Engineering an antibody Fv against a CDGSH zinc finger protein

The target was the iron-binding zinc finger CDGSH type domain-containing protein from Chloroflexota.

Target sequence: MTVEIRIQDDDSLEVSGKFDLFDEDGNSYPHHGKLRLCRCGASKTKPYCDNAHFEAKFESKIRA

Starting Fv, with heavy (HC) and light (LC) chains each numbered sequentially: VH: EVQLVQSGAEVKKPGESLKISCKGSGYIFAVLWIGWVRQMPGKGLEWMGVIFPYNSNARYSPSFQGQVTISADKSISTAYLQWSSLKASDTAMYYCARESDDDDFFGNPFDLAVWGKGTTVTVSS VL: QSVLTQPPSASGTPGQRVTISCSGSSSNIGSKYLYWYQQLPGTAPKLFIYRIDKRPSGVPDRFSGSKSGTSASLAISGLRSEDEADYYCAALDKSGNSLVFGTGTKVTVL

The two are predicted to dock like this:
């Protein structure tokens, strides 16, 4: 199964597919096969995005 | 089947406290945002706030900051809306709503896709 | 001020196209966090449009969303009697920390 990661302009990483997410000690974070990962570094619910990128005025528009 | 089951109707007097509940089932409660929406009789919808149950991080509309408490107990898959001292103006329908977990939805506090049936709160002398 | 203004009412006959506007600002209408809700009498709201123009599973494709400038629109084509309801837009406020509902539009099927 392919995991898809979509980088959102000025926003999170949208991750979908069959995957596991672990902290450094190997403890898992729950998810439903979809989640938004913090990219701005300011989320109060890390690693999950909480839209803190708005207050942080996060700007990142990247293209392959 | 995914459901949000809200506690029953409440009839209260001004100055009394109240805690109403919203129990989620059929999904991983901790990782989907749950919001609360007020609708006063004959009026529109008002977003009150939202909570991420995993760490109980709550966020409030400026109009409701300091007026209510939003909390969650993920061990029993339940979110709460609480008043320390009710006013007659708190008479309303209160909905809880959860973000969607459908294909195009990702963990977003504002995607109010699954709604409870509401809890009627009546505050009168 | 984060006010989303909708006309109080709109009407049409069965089969017609009805369009509901939602007027705001570039800070709320200009983002992808733009929603429409249907509320049938005596029931909870139901999400009909998210991310400006996307429909959740189970919402008929005769409902469509769009935006232009500081205004969003919900269009209902092929109007049916079951579409008689209140409709609310919703968007983020200027801070990005709160959702704001529009003032609501009652749609009547004549």
């Amino acid at each position: 199964m392919t995991v898809e990661i979509r980088i959102q302009d000025d926003d999170s990483l949208e991750v979908s597919g069959k995957f596991d997410l672990f902290d450094e000690d190997g403890n898992s974070y729950p998810h439903h096969g979809k989640l938004r990962l913090c990219r701005c570094g300011a989320s109060k619910t890390k690693p999950y995005c909480d839209n803190a990128h708005f207050e942080a005025k996060f700007e990142s528009k990247i293209r392959a | 089947e995914v459901q949000l089951v809200q506690s029953g109707a409440e009839v209260k007097k001004p100055g009394e406290s109240l805690k109403i509940s919203c129990k989620g089932s059929g999904y991983i409660f901790a990782v989907l945002w749950i919001g609360w929406v007020r609708q006063m009789p004959g009026k529109g919808l008002e977003w009150m706030g939202v909570i991420f149950p995993y760490n109980s991080n709550a966020r409030y509309s400026p109009s409701f900051q300091g007026q209510v408490t939003i909390s969650a107990d993920k061990s029993i898959s339940t979110a709460y809306l609480q008043w320390s001292s009710l006013k007659a103006s708190d008479t309303a329908m209160y909905y809880c709503a959860r973000e969607s977990d459908d294909d195009d939805f990702f963990g977003n506090p504002f995607d109010l896709a699954v709604w409870g049936k509401g809890t009627t709160v009546t505050v009168s002398s | 001020q984060s006010v989303l203004t909708q006309p109080p009412s709109a009407s049409g006959t069965p089969g017609q196209r009805v369009t509901i506007s939602c007027s705001g600002s570039s800070s709320n209408i200009g983002s992808k966090y733009l929603y429409w809700y249907q509320q049938l009498p005596g029931t909870a709201p139901k999400l009909f449009i998210y991310r400006i123009d996307k429909r959740p599973s189970g919402v008929p494709d005769r409902f469509s969303g769009s935006k232009s400038g500081t205004s969003a629109s919900l269009a209902i084509s092929g109007l049916r009697s079951e579409d008689e309801a209140d409709y609310y837009c919703a968007a983020l406020d200027k801070s990005g920390n709160s959702l704001v509902f529009g003032t609501g539009t009652k749609v009547t099927v004549l």

Every structure and binding outcome described here was computed rather than measured.

1. The replacement LC L92M, in CDR-L3, brought a predicted gain in complex formation with the target. Both leucine and methionine rested against target F54, and the more flexible methionine may have fitted the ring better. Elsewhere, HC R59 gained packing with target D50, while HC F110 eased away from target N51. This candidate became the running best.

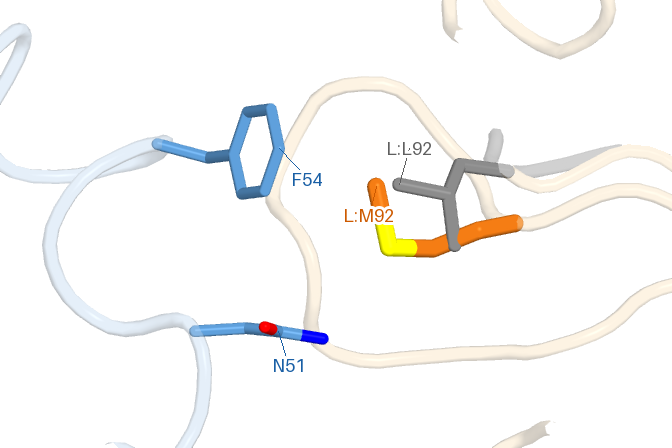
LC L92M near target N51 and F54, with the old side chain in gray, the new one in orange and target residues in blue. The close-ups each come from a single predicted structure, whose polar contacts are dashed; the discussion ignores those that don't recur across predictions.

2. The verdict on HC F52Y and D102S with LC K32R and S95K was sharply reduced predicted binding. HC Y52 stayed against target T45 and Y48, but HC S102 lacked the aspartate's backbone hydrogen bond to target K34. LC R32 added a hydrogen bond to target Q8 and salt bridges to target D11 and E14, while LC K95 found no stable partner and LC N97 lost its bond to target E55. The new ion pairs apparently could not offset the losses, and the set was discarded.

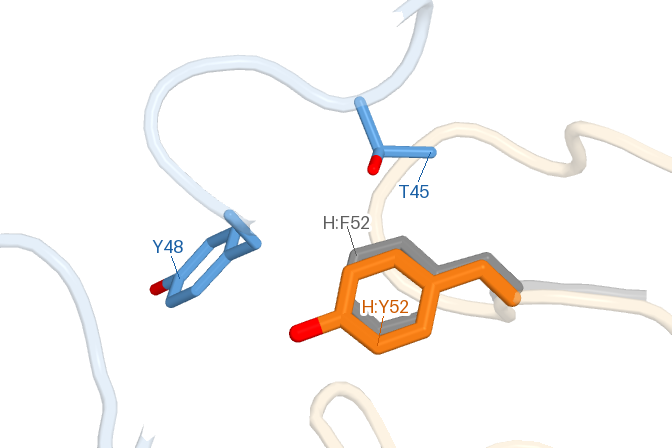
HC F52Y beside target T45 and Y48.

3. When HC I28K, L32F, N55A and N57V were compared with the running best, the predicted advantage went to the candidate. In CDR-H1, K28 hydrogen-bonded to the backbone of target H31, which isoleucine had only grazed, and lay against target H32, as did HC F32 and the leucine before it. In CDR-H2, A55 traded a bond to the backbone of target K44 for packing with target T45, a contact HC V57 also kept. Small nonpolar groups plausibly suited that threonine's methyl, although no replacement was tested alone. All four were carried forward.

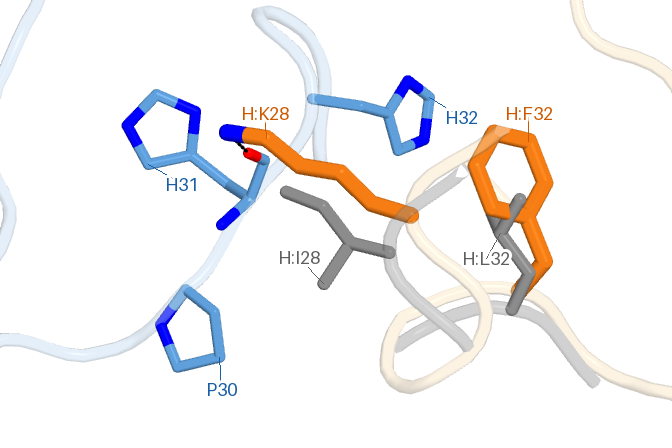
HC I28K and L32F beside target P30, H31 and H32.

4. For HC A30I and F110L with LC S31T, the computed consequence was a large gain in complex formation. HC I30 reached target P30, where alanine had made no lasting contact, and HC P109 settled against target D50. HC position 110 still only brushed target N51, and LC position 31 remained unengaged. Covering the nonpolar proline ring was a reasonable explanation, but indirect effects of the other replacements could not be excluded. This candidate became the running best.

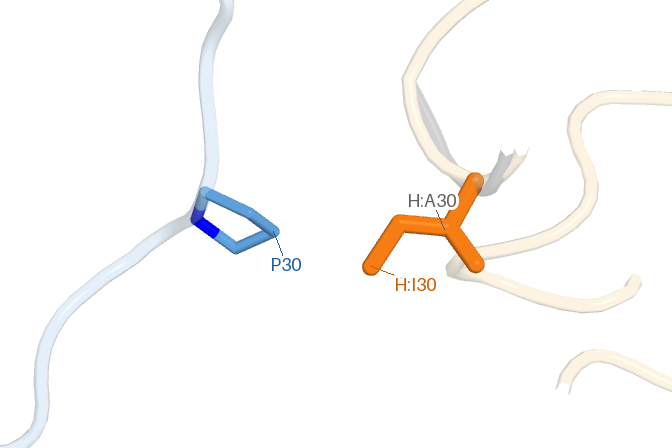
HC A30I beside target P30.

5. The verdict on HC K28F with LC M92L, D93E and G96T was reduced predicted binding. HC F28 leaned on target P30 but could not donate lysine's hydrogen bond to the target H31 backbone. LC L92 still met target F54, although it reversed an earlier favorable replacement. LC E93 stayed out of contact, LC T96 skimmed target E55, and LC S95 lost its backbone bond to that glutamate. Either chain could have been responsible, and nothing was retained.

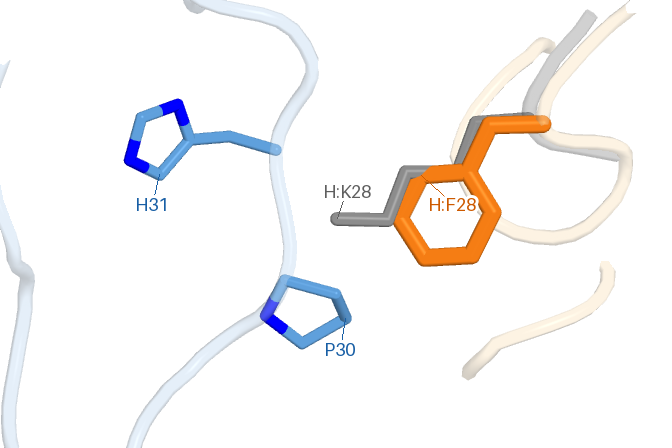
HC K28F beside target P30 and H31.

6. HC F52W, set against the running best, left the predicted advantage with the running best. Tryptophan met target T45 and Y48 as phenylalanine had, but nearby HC A55 lost contact with target T45. The larger ring may have crowded CDR-H2, so that more nonpolar surface gave a poorer fit.

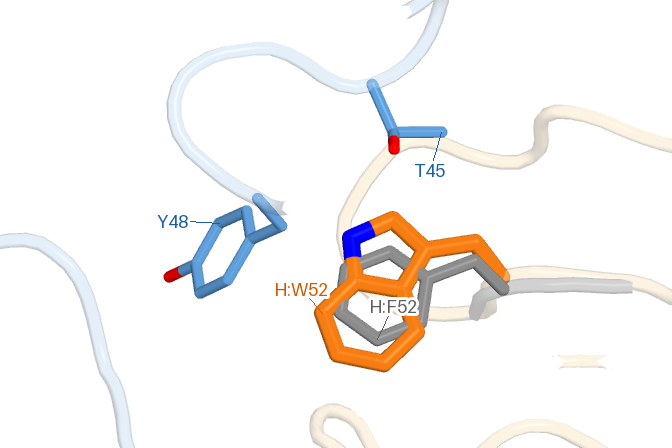
HC F52W beside target T45 and Y48.

7. HC F32M and L110P with LC Y33D produced a large loss in predicted complex formation. HC M32 stayed against target H32, but HC P110 lost leucine's faint contact with target N51, and LC D33 gave up tyrosine's packing with target F54. HC W33 also separated from target T45 and D50. A carboxylate is a poor partner for a phenyl ring, and proline may have distorted CDR-H3, but the effects could not be separated. The set was discarded.

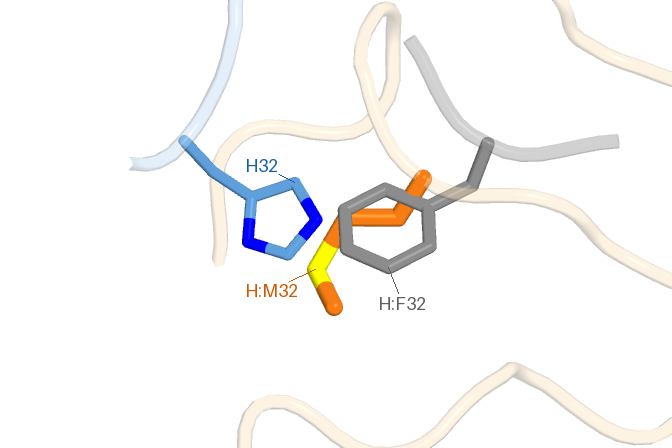
HC F32M beside target H32.

8. The verdict on HC N108V was greatly reduced binding in the prediction. Asparagine in this CDR-H3 position had hydrogen-bonded to target N51, whereas valine lay against target R36. Because the replacement stood alone, the penalty belonged to this position, probably through loss of the amide bond partner or a change in loop shape. Asparagine was kept.

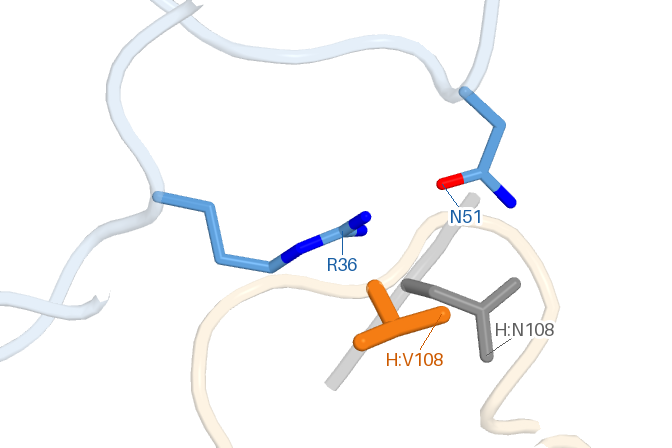
HC N108V near target R36 and N51.

9. In the comparison of HC P109N, LC G96N and LC N97Q with the running best, predicted binding favored the running best. HC N109 bonded to the backbone of target C49 but surrendered proline's packing with target D50 and N51. LC N96 had no stable contact, and LC Q97 exchanged a hydrogen bond to target E55 for packing with target N51. LC S95 lost its bond to target E55 too. The cost may have come from releasing that glutamate or from losing proline's rigidity.

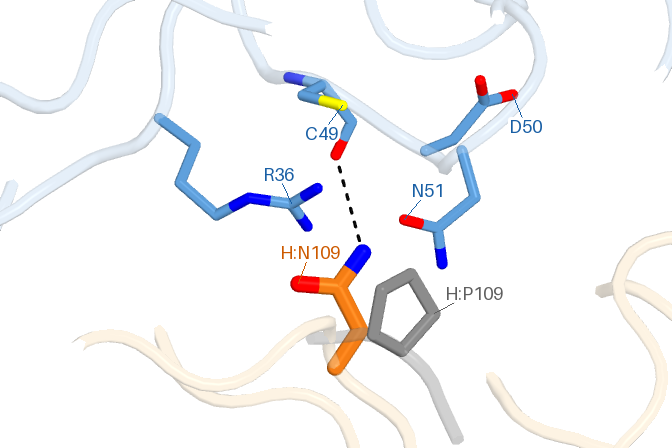
HC P109N near target R36, C49, D50 and N51.

10. The modelled consequence of HC R59K and F106Y with LC Y33N was a loss in complex formation. HC K59 preserved arginine's salt bridge and hydrogen bond with target D50. HC Y106 kept phenylalanine's contacts, adding target S16 and a backbone bond to target R36. LC N33, however, scarcely reached target F54. The missing aromatic contact seemed the likeliest cause, though it was not isolated, and the running best stood.

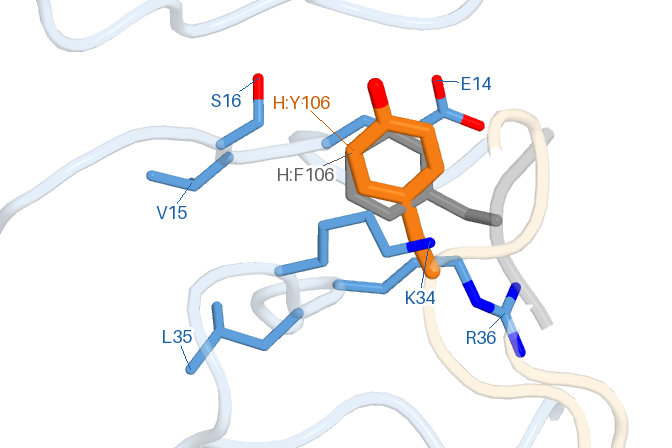
HC F106Y among target E14, V15, S16, K34, L35 and R36.

11. The verdict on HC W33S and Y54L with LC K32H was much weaker predicted binding. HC W33 had covered target T45 and D50, HC Y54 had nestled among target Y29, P30 and Y48, and LC K32 had lacked a steady partner. The candidate could not be placed reliably on the target, so its contacts were unknown. Removing two aromatic side chains together may have cost too much complementary surface. The set was discarded.

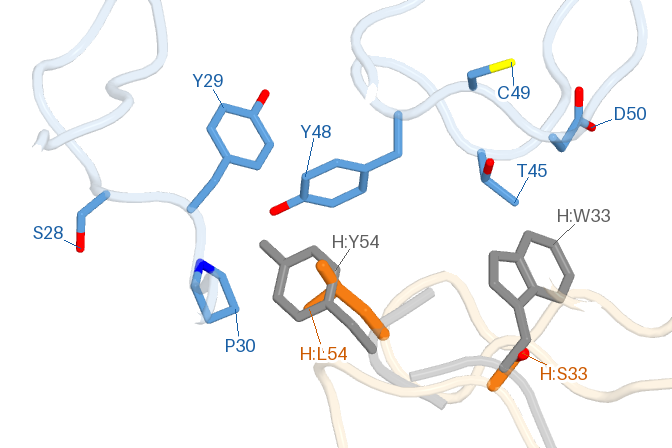
HC Y54L and W33S with target S28, Y29, P30, T45, Y48, C49 and D50.

12. Between HC W33Y and the running best, the computed advantage in binding lay with the running best. Tyrosine formed a hydrogen bond to the backbone of target C49 but did not reproduce tryptophan's packing with target T45 and D50. The site appeared to need the broad indole surface more than an extra polar contact.

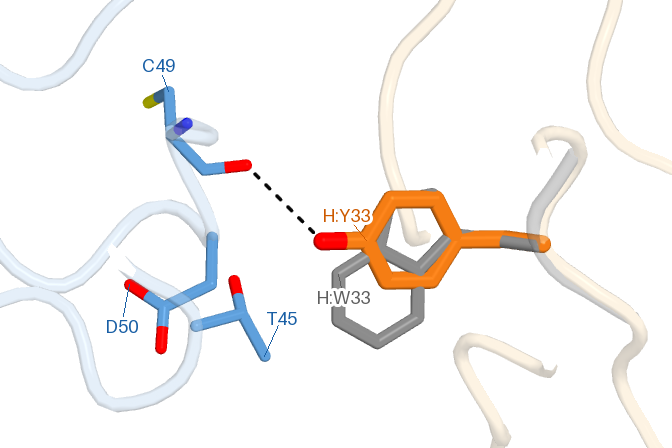
HC W33Y beside target T45, C49 and D50.

13. HC G107E led to a predicted loss in complex formation. Glycine had only grazed target R36, whereas glutamate made a backbone bond to it, hydrogen-bonded to target H32, and pressed against target H32 and L35. Neighboring HC F106, meanwhile, lost contact with target L35. The added contacts did not explain the result, although partly burying a charge or displacing the ring might have outweighed them. Glycine was kept.

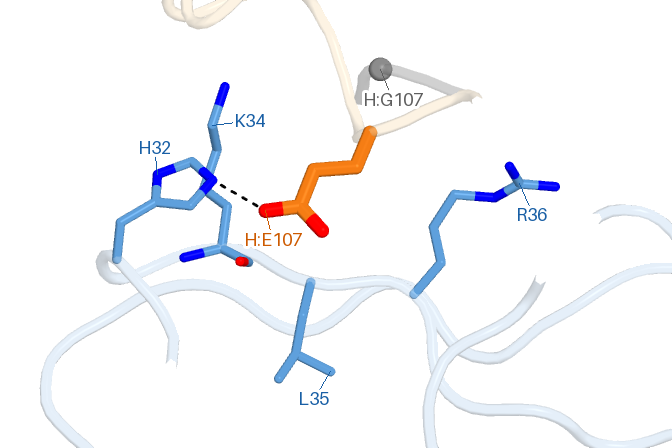
HC G107E near target H32, K34, L35 and R36.

14. For HC F106N with LC Y33V and G96S, the verdict was greatly reduced predicted binding. HC F106 had spanned the target's strand residues E14, V15, K34, L35 and R36, of which asparagine retained only E14 and R36, hydrogen-bonding to the former. LC V33 lost target F54, and LC position 96 remained marginal. HC W33 and F52 also left target T45, suggesting that the disturbance spread across the interface. Nothing was carried forward.

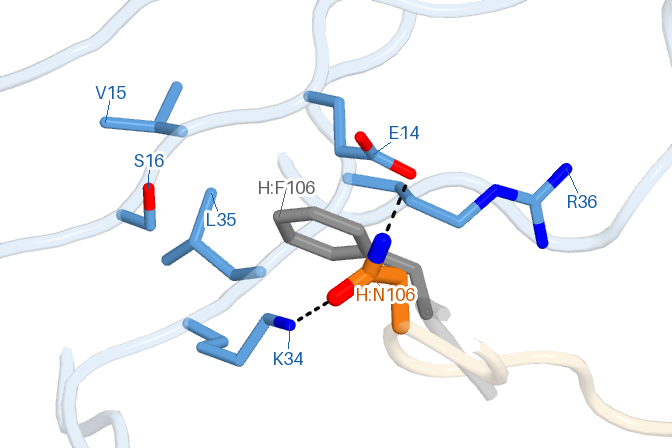
HC F106N among target E14, V15, S16, K34, L35 and R36.

15. When HC W33N, F52M and F106H were weighed against the running best, the prediction favored the running best by a wide margin. HC N33 lost target T45 and D50, and HC M52 kept target T45 but not Y48. In a shifted pose, HC H106 lay against target H31, L35 and Y48, with backbone bonds to target K34 and R36, while HC F105 took over target E14 and V15. The original aromatic residues may jointly have held the Fv in position.

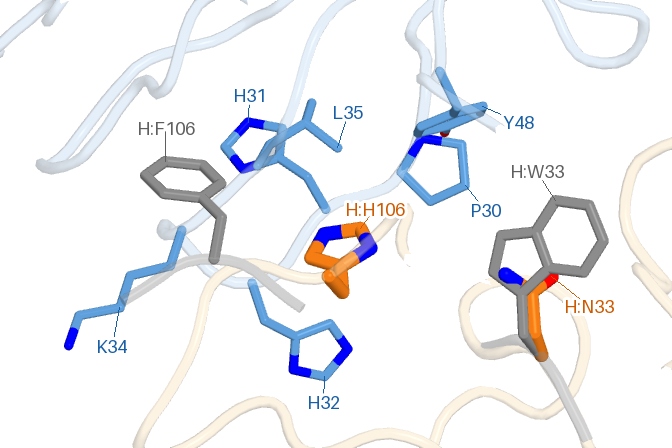
HC F106H and W33N, with the old binder laid onto the new pose, near target P30, H31, H32, K34, L35 and Y48.

The best design overall was candidate 4, which carried HC I28K, A30I, L32F, N55A, N57V and F110L with LC S31T and L92M. It was predicted to bind far better than the starting Fv, and its interface was modelled with confidence.

Final sequence: VH: EVQLVQSGAEVKKPGESLKISCKGSGYKFIVFWIGWVRQMPGKGLEWMGVIFPYASVARYSPSFQGQVTISADKSISTAYLQWSSLKASDTAMYYCARESDDDDFFGNPLDLAVWGKGTTVTVSS VL: QSVLTQPPSASGTPGQRVTISCSGSSSNIGTKYLYWYQQLPGTAPKLFIYRIDKRPSGVPDRFSGSKSGTSASLAISGLRSEDEADYYCAAMDKSGNSLVFGTGTKVTVL

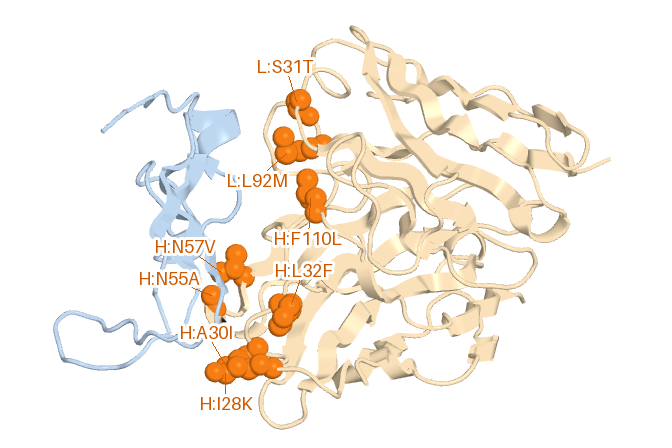
The final complex, with the target in pale blue, the binder in pale orange and side chains that differ from the start as orange spheres.

The predictions favored an interface built on aromatic side chains: HC W33 on target T45 and D50, HC F52 on target T45 and Y48, HC Y54 on target Y29, P30 and Y48, HC F106 across the target's strands, and LC Y33 on target F54. Single replacements supported tryptophan over tyrosine at HC 33 and phenylalanine over tryptophan at HC 52, while evidence for the other rings came only from combinations.

Around these, the predictions favored methionine at LC 92 against target F54 and, within groups of replacements, isoleucine at HC 30 on target P30, phenylalanine at HC 32 on target H32, and small nonpolar residues at HC 55 and 57 on target T45. The best-supported polar residue was HC N108, bonded to target N51 and flanked by HC G107 and P109. The favored design also paired HC K28 with the target H31 backbone, HC R59 with target D50, HC D101 with target K34, and LC S95 and N97 with target E55.

The predictions disfavored shrinking the aromatic residues, enlarging HC 52, placing glutamate at HC 107 and removing the amide at HC 108. Candidates that gained hydrogen bonds or salt bridges while giving up established packing often fared worse in predicted binding.